# Reading a minibinder's interface with prohead protease

The target is prohead protease, and the binder is a helical miniprotein of 77 residues. Nothing here is measured: both the structures and the outcomes are computed predictions.

Target sequence: MTIQSLILSKLRELPVPVAFETHFEKENMYVVFFINDERPLFCADDEEQLTKYFIQVDIWSKGDYTEIEKQVKQKMRELGAIRTSAFGLYAPDIQMYQKVLRFVMSMPA

Starting design: GLSEDEREERIQQMLHEFVSNKDPEKAEKKVKELKEEFEKAKAAGEEAYGLTEDDSEFVLSFMKKRIKLTKFRLANQ

Computed backbone of the complex, before any changes:
């Protein structure tokens, strides 16, 4: 099971549309996620390899996203991800808020 | 160096300033200049803007994604 499939499956439990890397048009609120980077954890010769993933989850909303943000954090925590940052931006060209959440997550290779 | 909270605030400030620019050509020039600044600092053993290498890579990746999104929306108006 890929990291993409795992995150997508978990985040689709949210009551809003969720996509990998793509944006929804004409939606009032939706979630998009990205896997920005991955780092193999090498152990010489005989150790289990782990991969560390750097994940970005964006909440796009025309209004209040507080409840969805709480749910995103909960779903990512259920996957074993650790939140490393959170900040909000605004996209004036489409008049939407963008809440950016960053996570790190490790998985066996 | 910066604390983790100060670093996050710096990232937010840089991205806030970046997203206020609606001209994709100016945005691409900014990304190129910033990448050069990060590379120069790394070669000198320093941290540009107090950002870790991981945060610098995040900032550049975010900016590139936003430029791509802006171009897509302009082409589909």
């Amino acid at each position: 099971m890929t990291i993409q499939s795992l995150i997508l499956s978990k985040l689709r439990e949210l009551p809003v549309p969720v996509a990998f890397e793509t944006h929804f048009e004409k939606e009032n609120m939706y979630v998009v996620f990205f896997i920005n980077d991955e780092r193999p954890l090498f152990c010489a010769d005989d150790e289990e390899q782990l991969t560390k993933y750097f994940i970005q989850v964006d909440i796009w909303s025309k209004g209040d996203y507080t409840e969805i943000e709480k749910q995103v954090k909960q779903k990512m925590r259920e996957l074993g991800a650790i939140r490393t940052s959170a900040f909000g931006l605004y996209a004036p060209d489409i008049q939407m808020y963008q809440k950016v959440l960053r996570f790190v997550m490790s998985m066996p290779a | 160096g910066l604390s983790e909270d100060e670093r996050e605030e710096r990232i937010q400030q840089m991205l806030h300033e970046f997203v206020s620019n609606k001209d994709p050509e100016k945005a691409e020039k900014k990304v190129k200049e910033l990448k050069e600044e990060f590379e120069k600092a790394k070669a000198a053993g320093e941290e540009a803007y107090g950002l870790t290498e991981d945060d610098s890579e995040f900032v550049l990746s975010f900016m590139k994604k936003r430029i791509k999104l802006t171009k897509f929306r302009l082409a589909n108006q």

The binder lays two helices across the target's strands. From helix 1, I11, Q12 and L15 gather around target F87. Helix 3 runs from salt bridges with target R39 and R102, across a hydrophobic patch, to the target loops bearing H23 and I94. Each mutant is built on the current lead and compared with it, beginning with this design.

## F58S

Binder F58, in helix 3, rests against target F87 and R102. Does serine here send predicted binding up, down or nowhere?

Result: Down, by a lot. The mutant cannot be placed reliably, probably because serine is too small to cover what the ring covers.

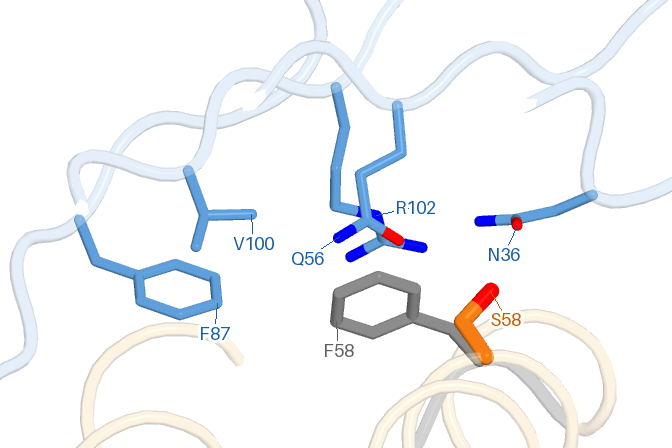
F58S laid onto the earlier pose near target F87 and R102, with the old side chain gray, the new one orange and target residues blue. The close-ups each come from a single predicted structure, whose polar contacts are dashed; only those that persist from model to model count as bonds in the text.

## F62Q

One turn along, binder F62 sits on target L89, Q98 and V100. Could glutamine give a tighter predicted hold?

Result: No, a far looser one is expected. No dependable pose emerges, suggesting that a polar amide is a poor match for this largely greasy patch.

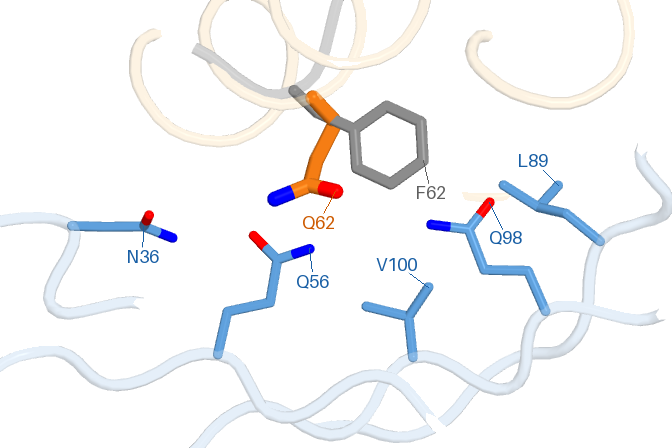
F62Q laid onto the earlier pose, beside target L89, Q98 and V100.

## L15F

Binder L15, in helix 1, touches target F87 and L89. Would the prediction prefer phenylalanine here?

Result: No, the current lead is predicted to bind better. F15 keeps both partners and binder F62 reaches target F87, but binder I11 loses that ring and binder E8 loses its hydrogen bond to target A86. The extra bulk may displace helix 1.

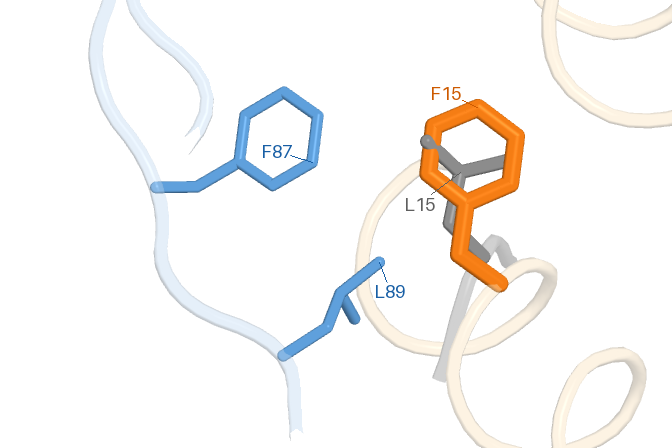
L15F against target F87 and L89.

## K65N

Binder K65, in helix 3, lies on target F34 and hydrogen-bonds to target N36 and Q56. If the binder carried asparagine, would modelled binding get stronger?

Result: Yes, it is predicted to strengthen, and K65N is carried forward. N65 keeps the same partners. Binder S61 and R66 now touch target N36 and W60 respectively, and binder K68 pairs with target E21, although binder E8 lets go. The shorter, neutral side chain may let helix 3 settle closer.

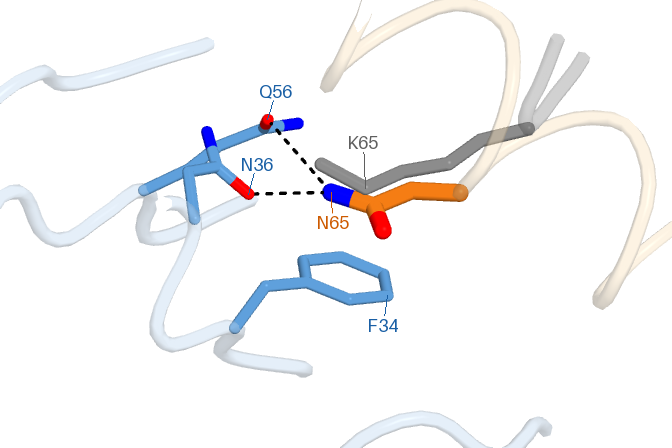
K65N with target F34, N36 and Q56.

## R73E

Binder R73, late in helix 3, leans on target I94. Up, down or flat: how does glutamate affect predicted binding?

Result: Sharply down. E73 still touches target I94, so the contacts do not explain the drop. Repulsion from neighboring target D93 is one possibility.

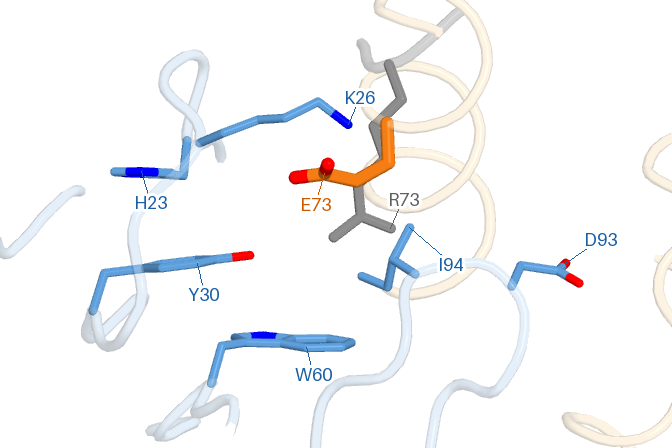
R73E near target Y30, W60, D93 and I94.

## Q12I, S61L and R73Q

Binder Q12 in helix 1 touches target F87, while S61 and R73 in helix 3 touch target N36 and I94. Could these three changes tighten the modelled hold?

Result: No, the predicted hold is much looser. Each new residue keeps its partner, and binder E57 gains a salt bridge to target R39. However, binder D55 loses its bridge to target R102, and binder N65 loses its hydrogen bonds. Those losses may matter, but no single change can be blamed.

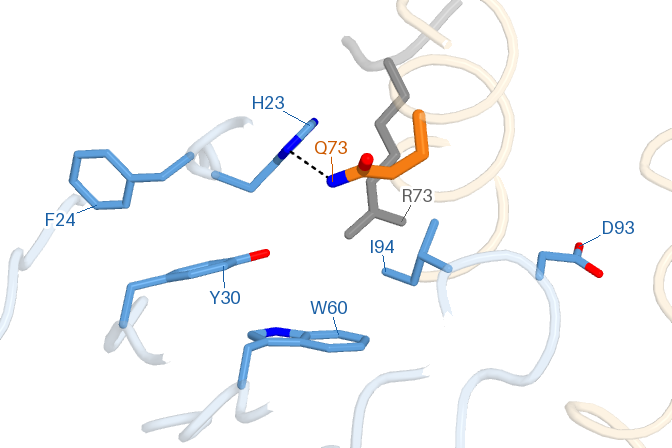
R73Q near target Y30, W60 and I94.

## F58Q

In the current lead, binder F58 nestles among target Q56, F87, V100 and R102. Would a glutamine mutant be preferred in the prediction?

Result: No, the current lead is expected to bind far better. The mutant's placement is uncertain. Glutamine is longer than serine, but apparently still no substitute for a broad, nonpolar ring.

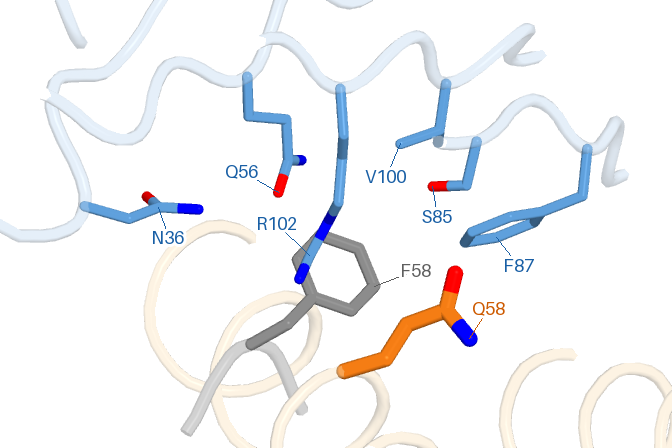
F58Q among target Q56, F87, V100 and R102.

## D54E

Binder D54, early in helix 3, forms a salt bridge with target R39. With the longer glutamate, would predicted binding strengthen?

Result: No, it is predicted to stay about the same, and the change is not kept. E54 trades the bridge for contact with target F54, while binder N65 and K68 lose their polar links. The new packing may offset those losses.

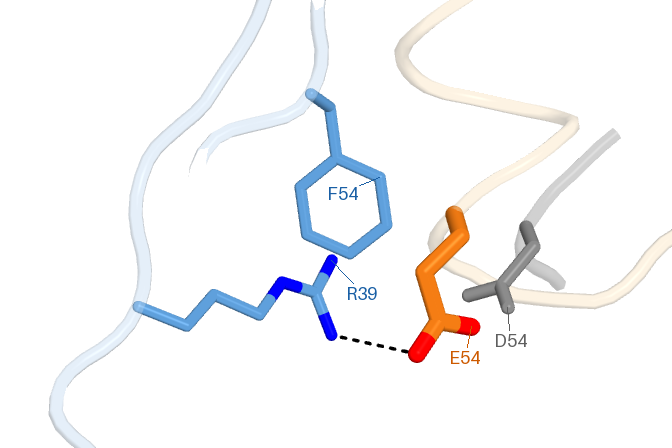
D54E with target R39 and F54.

## N65R

Binder N65 touches target F34 and hydrogen-bonds to target N36 and Q56. Is predicted binding up, down or flat with arginine?

Result: Far down. R65 keeps those partners, but binder K22, S61 and K68 lose contacts, and binder D54 comes close to the like-charged target D37. As with lysine, a long, positive side chain seems to hinder the fit of the surrounding interface.

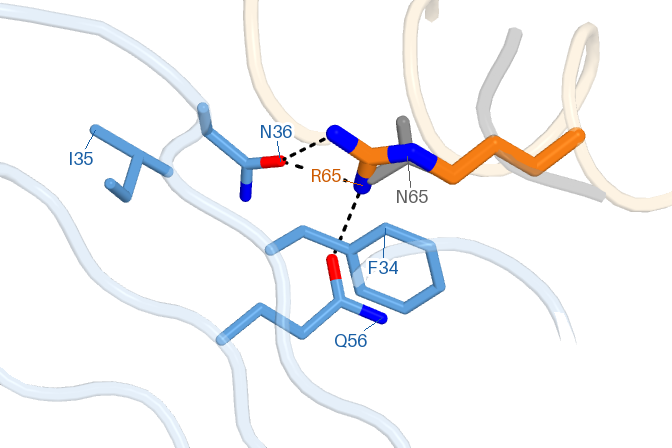
N65R with target F34, N36 and Q56.

## F58M

Binder F58 spans target Q56, F87, V100 and R102. Could methionine provide a tighter computed hold?

Result: No, a much looser one is predicted. M58 retains only target R102. Hydrophobic character alone appears insufficient, and the ring's flat shape probably matters too.

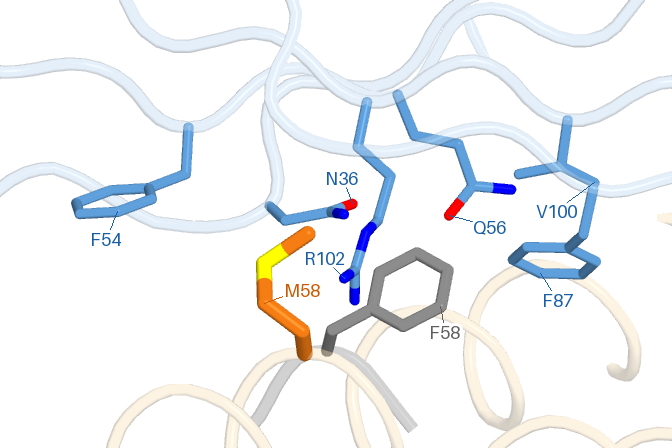
F58M near target Q56, F87, V100 and R102.

## E57R, F72N and R73E

Along helix 3, binder E57 grazes target R39, F72 rests on target H23, and R73 meets target I94. Would the prediction favor this triple mutant?

Result: No, the current lead is predicted to bind far better. The binder adopts a different pose, with N72 hydrogen-bonding to target R102 and E73 to target N36. This suggests the helix end no longer suits the target's loops, though the changes cannot be separated.

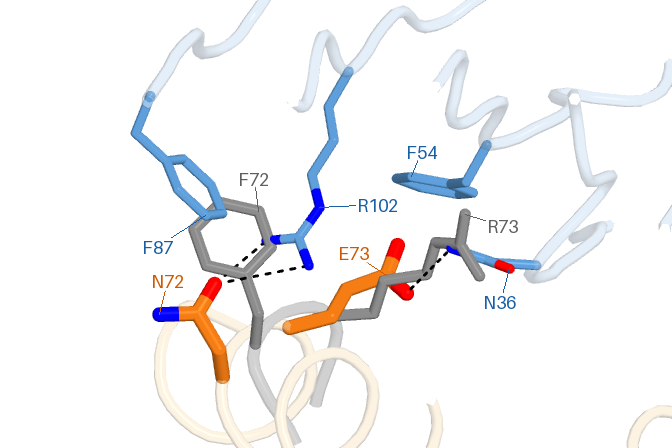
R73E and F72N near target N36 and R102, with the old binder laid onto the new pose.

## L15W, K68R and R73M

Binder L15 covers target F87 and L89, K68 in helix 3 pairs with target E21, and R73 touches target I94. With all three changed, would modelled binding get stronger?

Result: No, it is expected to weaken greatly. No reliable pose is found. Tryptophan may crowd helix 1, as phenylalanine seems to, but the other changes could contribute.

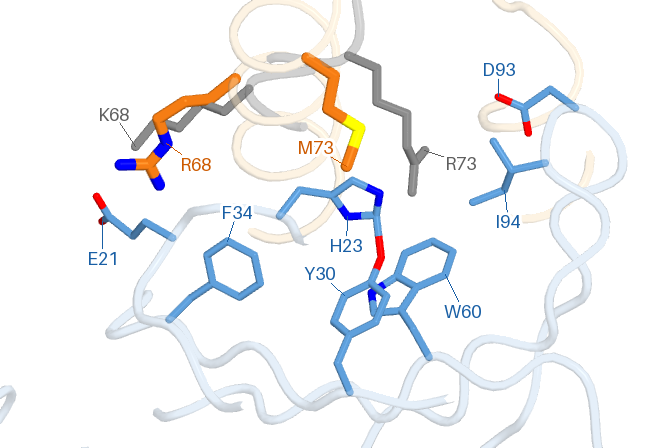
R73M and K68R laid onto the earlier pose, near target E21, W60 and I94.

## L15D, F72I and N76E

Binder L15 contacts target F87 and L89, F72 meets target H23, and N76, at the end of helix 3, brushes target E25. Up, down or flat: where does this trio take predicted binding?

Result: Steeply down. The binder has no trustworthy placement. Putting aspartate's charge against hydrophobic residues is a plausible cause, though it is not tested alone.

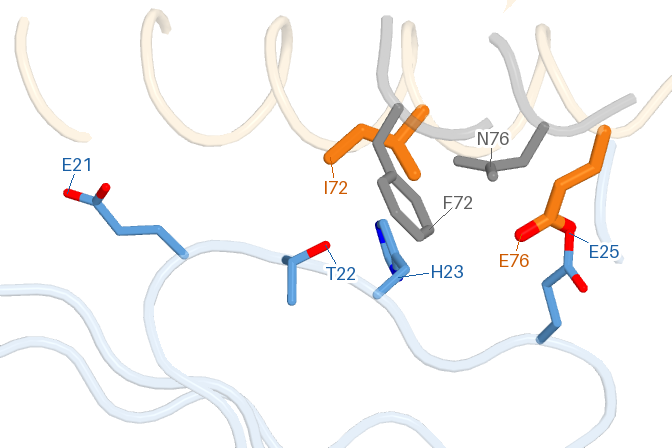
F72I and N76E near target T22, H23 and E25.

## H16Q

Binder H16, in helix 1, makes only glancing contact with target L89. Could glutamine tighten the predicted hold?

Result: Yes, a far tighter hold is predicted, and H16Q joins K65N in the current lead. Q16 lies against target L89 and hydrogen-bonds to the backbone of target Y90. Binder E8 and Q12 also gain bonds to the backbone of target A86 and G88. The flexible amide seems to help helix 1 line up along this strand.

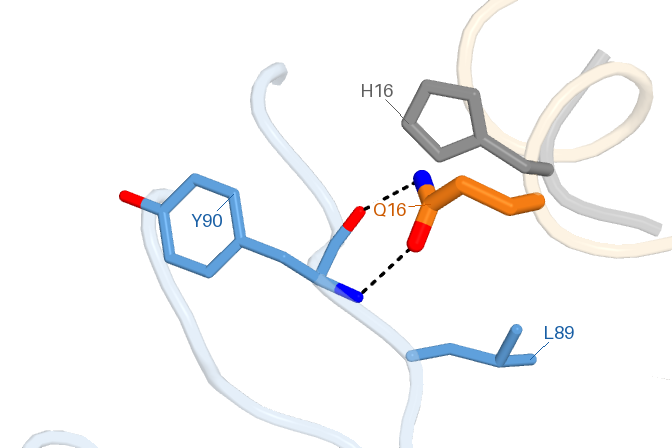
H16Q with target L89 and Y90.

## K22F, D55N and F72A

Binder K22, in a loop, touches target D93. In helix 3, D55 forms a salt bridge with target R102 and F72 rests on target H23. Would the prediction prefer this mutant to the current lead?

Result: No, neither is predicted to bind better, so the lead stays. F22 finds no steady partner and A72 hardly reaches target H23. N55 hydrogen-bonds to target R102, while binder E57 pairs with target R39 but nears target D37. The old contacts may be dispensable, or the effects may cancel.

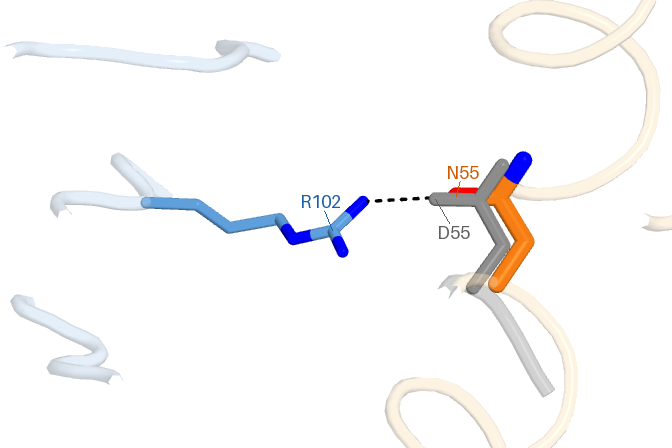
D55N with target R102.

## L69I

Binder L69, in helix 3, now sits against target T22 and F34. If it were isoleucine, would computed binding strengthen?

Result: No, predicted binding stays about the same, and leucine remains. I69 touches the same residues, so either hydrophobic shape appears to fit.

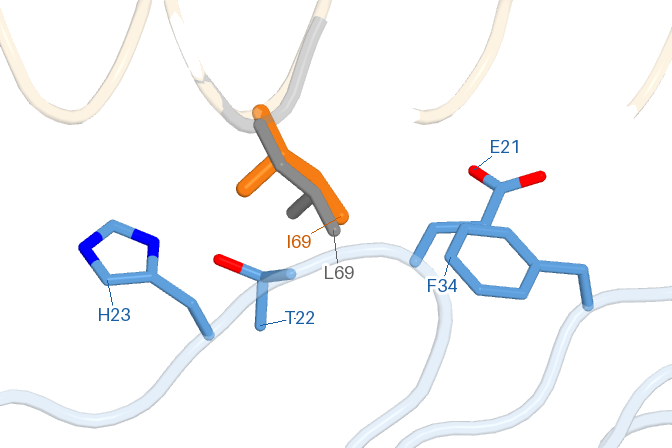
L69I beside target T22 and F34.

## Q12T, S20M and S61Y

Binder Q12 lies on target F87 and L89 and bonds to the backbone of target G88. S20, also in helix 1, skims target P92, and S61 touches target N36. Is predicted binding up, down or flat with these changes?

Result: Down. M20 gains contact with target P92 and Y61 with target F34, but T12 scarcely reaches the strand, and binder N65 loses its hydrogen bonds. Threonine may be too short or tyrosine too bulky; this mutant cannot tell us which.

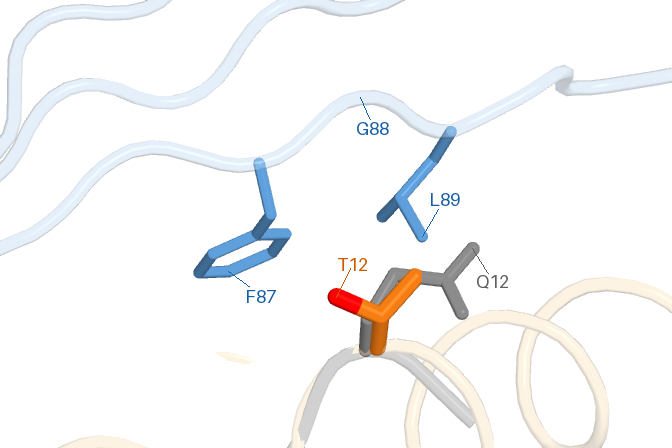
Q12T beside target F87, G88 and L89.

## K22M, E57N and R66Q

Binder K22 touches target D93, and E57 grazes target R39. R66, in helix 3, lies on target W60 and hydrogen-bonds to target Q98. Could three neutral replacements give a tighter modelled hold?

Result: Yes, the predicted hold is tighter, and all three are carried forward. Q66 keeps arginine's contacts, M22 and N57 only brush the target, and binder V19 now meets target A91. Shedding charge may make the interface easier to bury, but the contacts single out no one change.

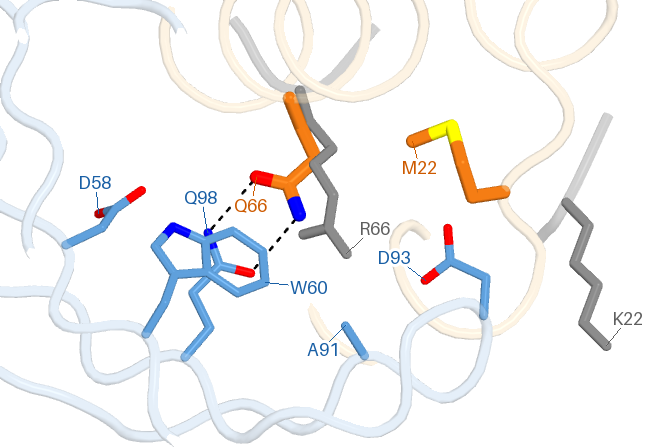
R66Q and K22M near target W60, A91, D93 and Q98.

## N76E

Binder N76 now rests on target F24. Would the prediction favor glutamate over the current lead?

Result: No, neither is expected to bind better, and asparagine stays. E76 hydrogen-bonds to target H23, which binder R73 now also touches, but it sits near the negative target E25. Gain and repulsion may balance.

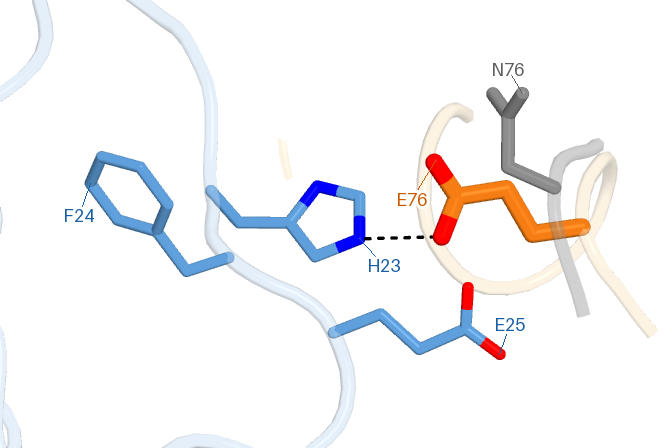
N76E with target H23, F24 and E25.

## H16Q, K22M, E57N, K65N and R66Q together

The best design of the series carries these five changes. It has a confidently modelled interface and is predicted to bind far better than the start.

Final design: GLSEDEREERIQQMLQEFVSNMDPEKAEKKVKELKEEFEKAKAAGEEAYGLTEDDSNFVLSFMKNQIKLTKFRLANQ

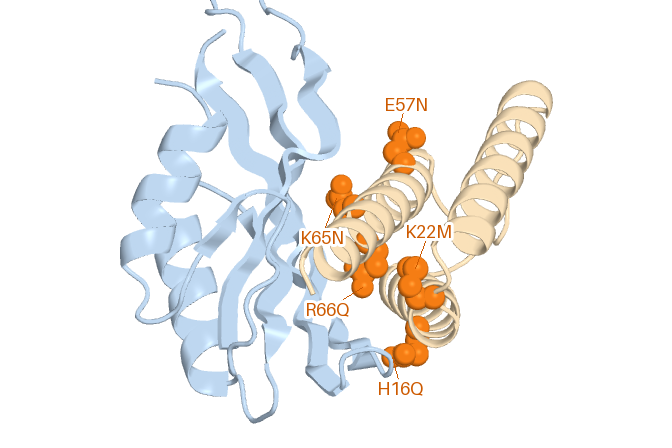
The final complex, with the target pale blue, the binder pale orange and side chains that differ from the start as orange spheres.

## What this target wants from a binder

The predictions favor a hydrophobic center over target F87, L89 and V100, supplied by binder F58, F62 and L15. Serine, glutamine and even methionine fare far worse at 58, as does glutamine at 62. At 15, leucine is preferred to the larger phenylalanine.

Around that center, they favor neutral amides. Binder Q12 and Q16 reach the backbone of target G88 and Y90, and the compact binder N65 suits target N36 and Q56 better than lysine or arginine does. Single changes support Q16 and N65, whereas the evidence for Q12 and Q66 comes from combinations.

Near the target's loops, the predictions favor keeping binder R73 and avoiding glutamate there. Bulky residues at binder position 61 also deserve caution, since both mutants carrying one lose the hydrogen bonds of binder N65, albeit alongside other changes. Binder positions 54, 69 and 76 each tolerate the single change tried, with little predicted effect.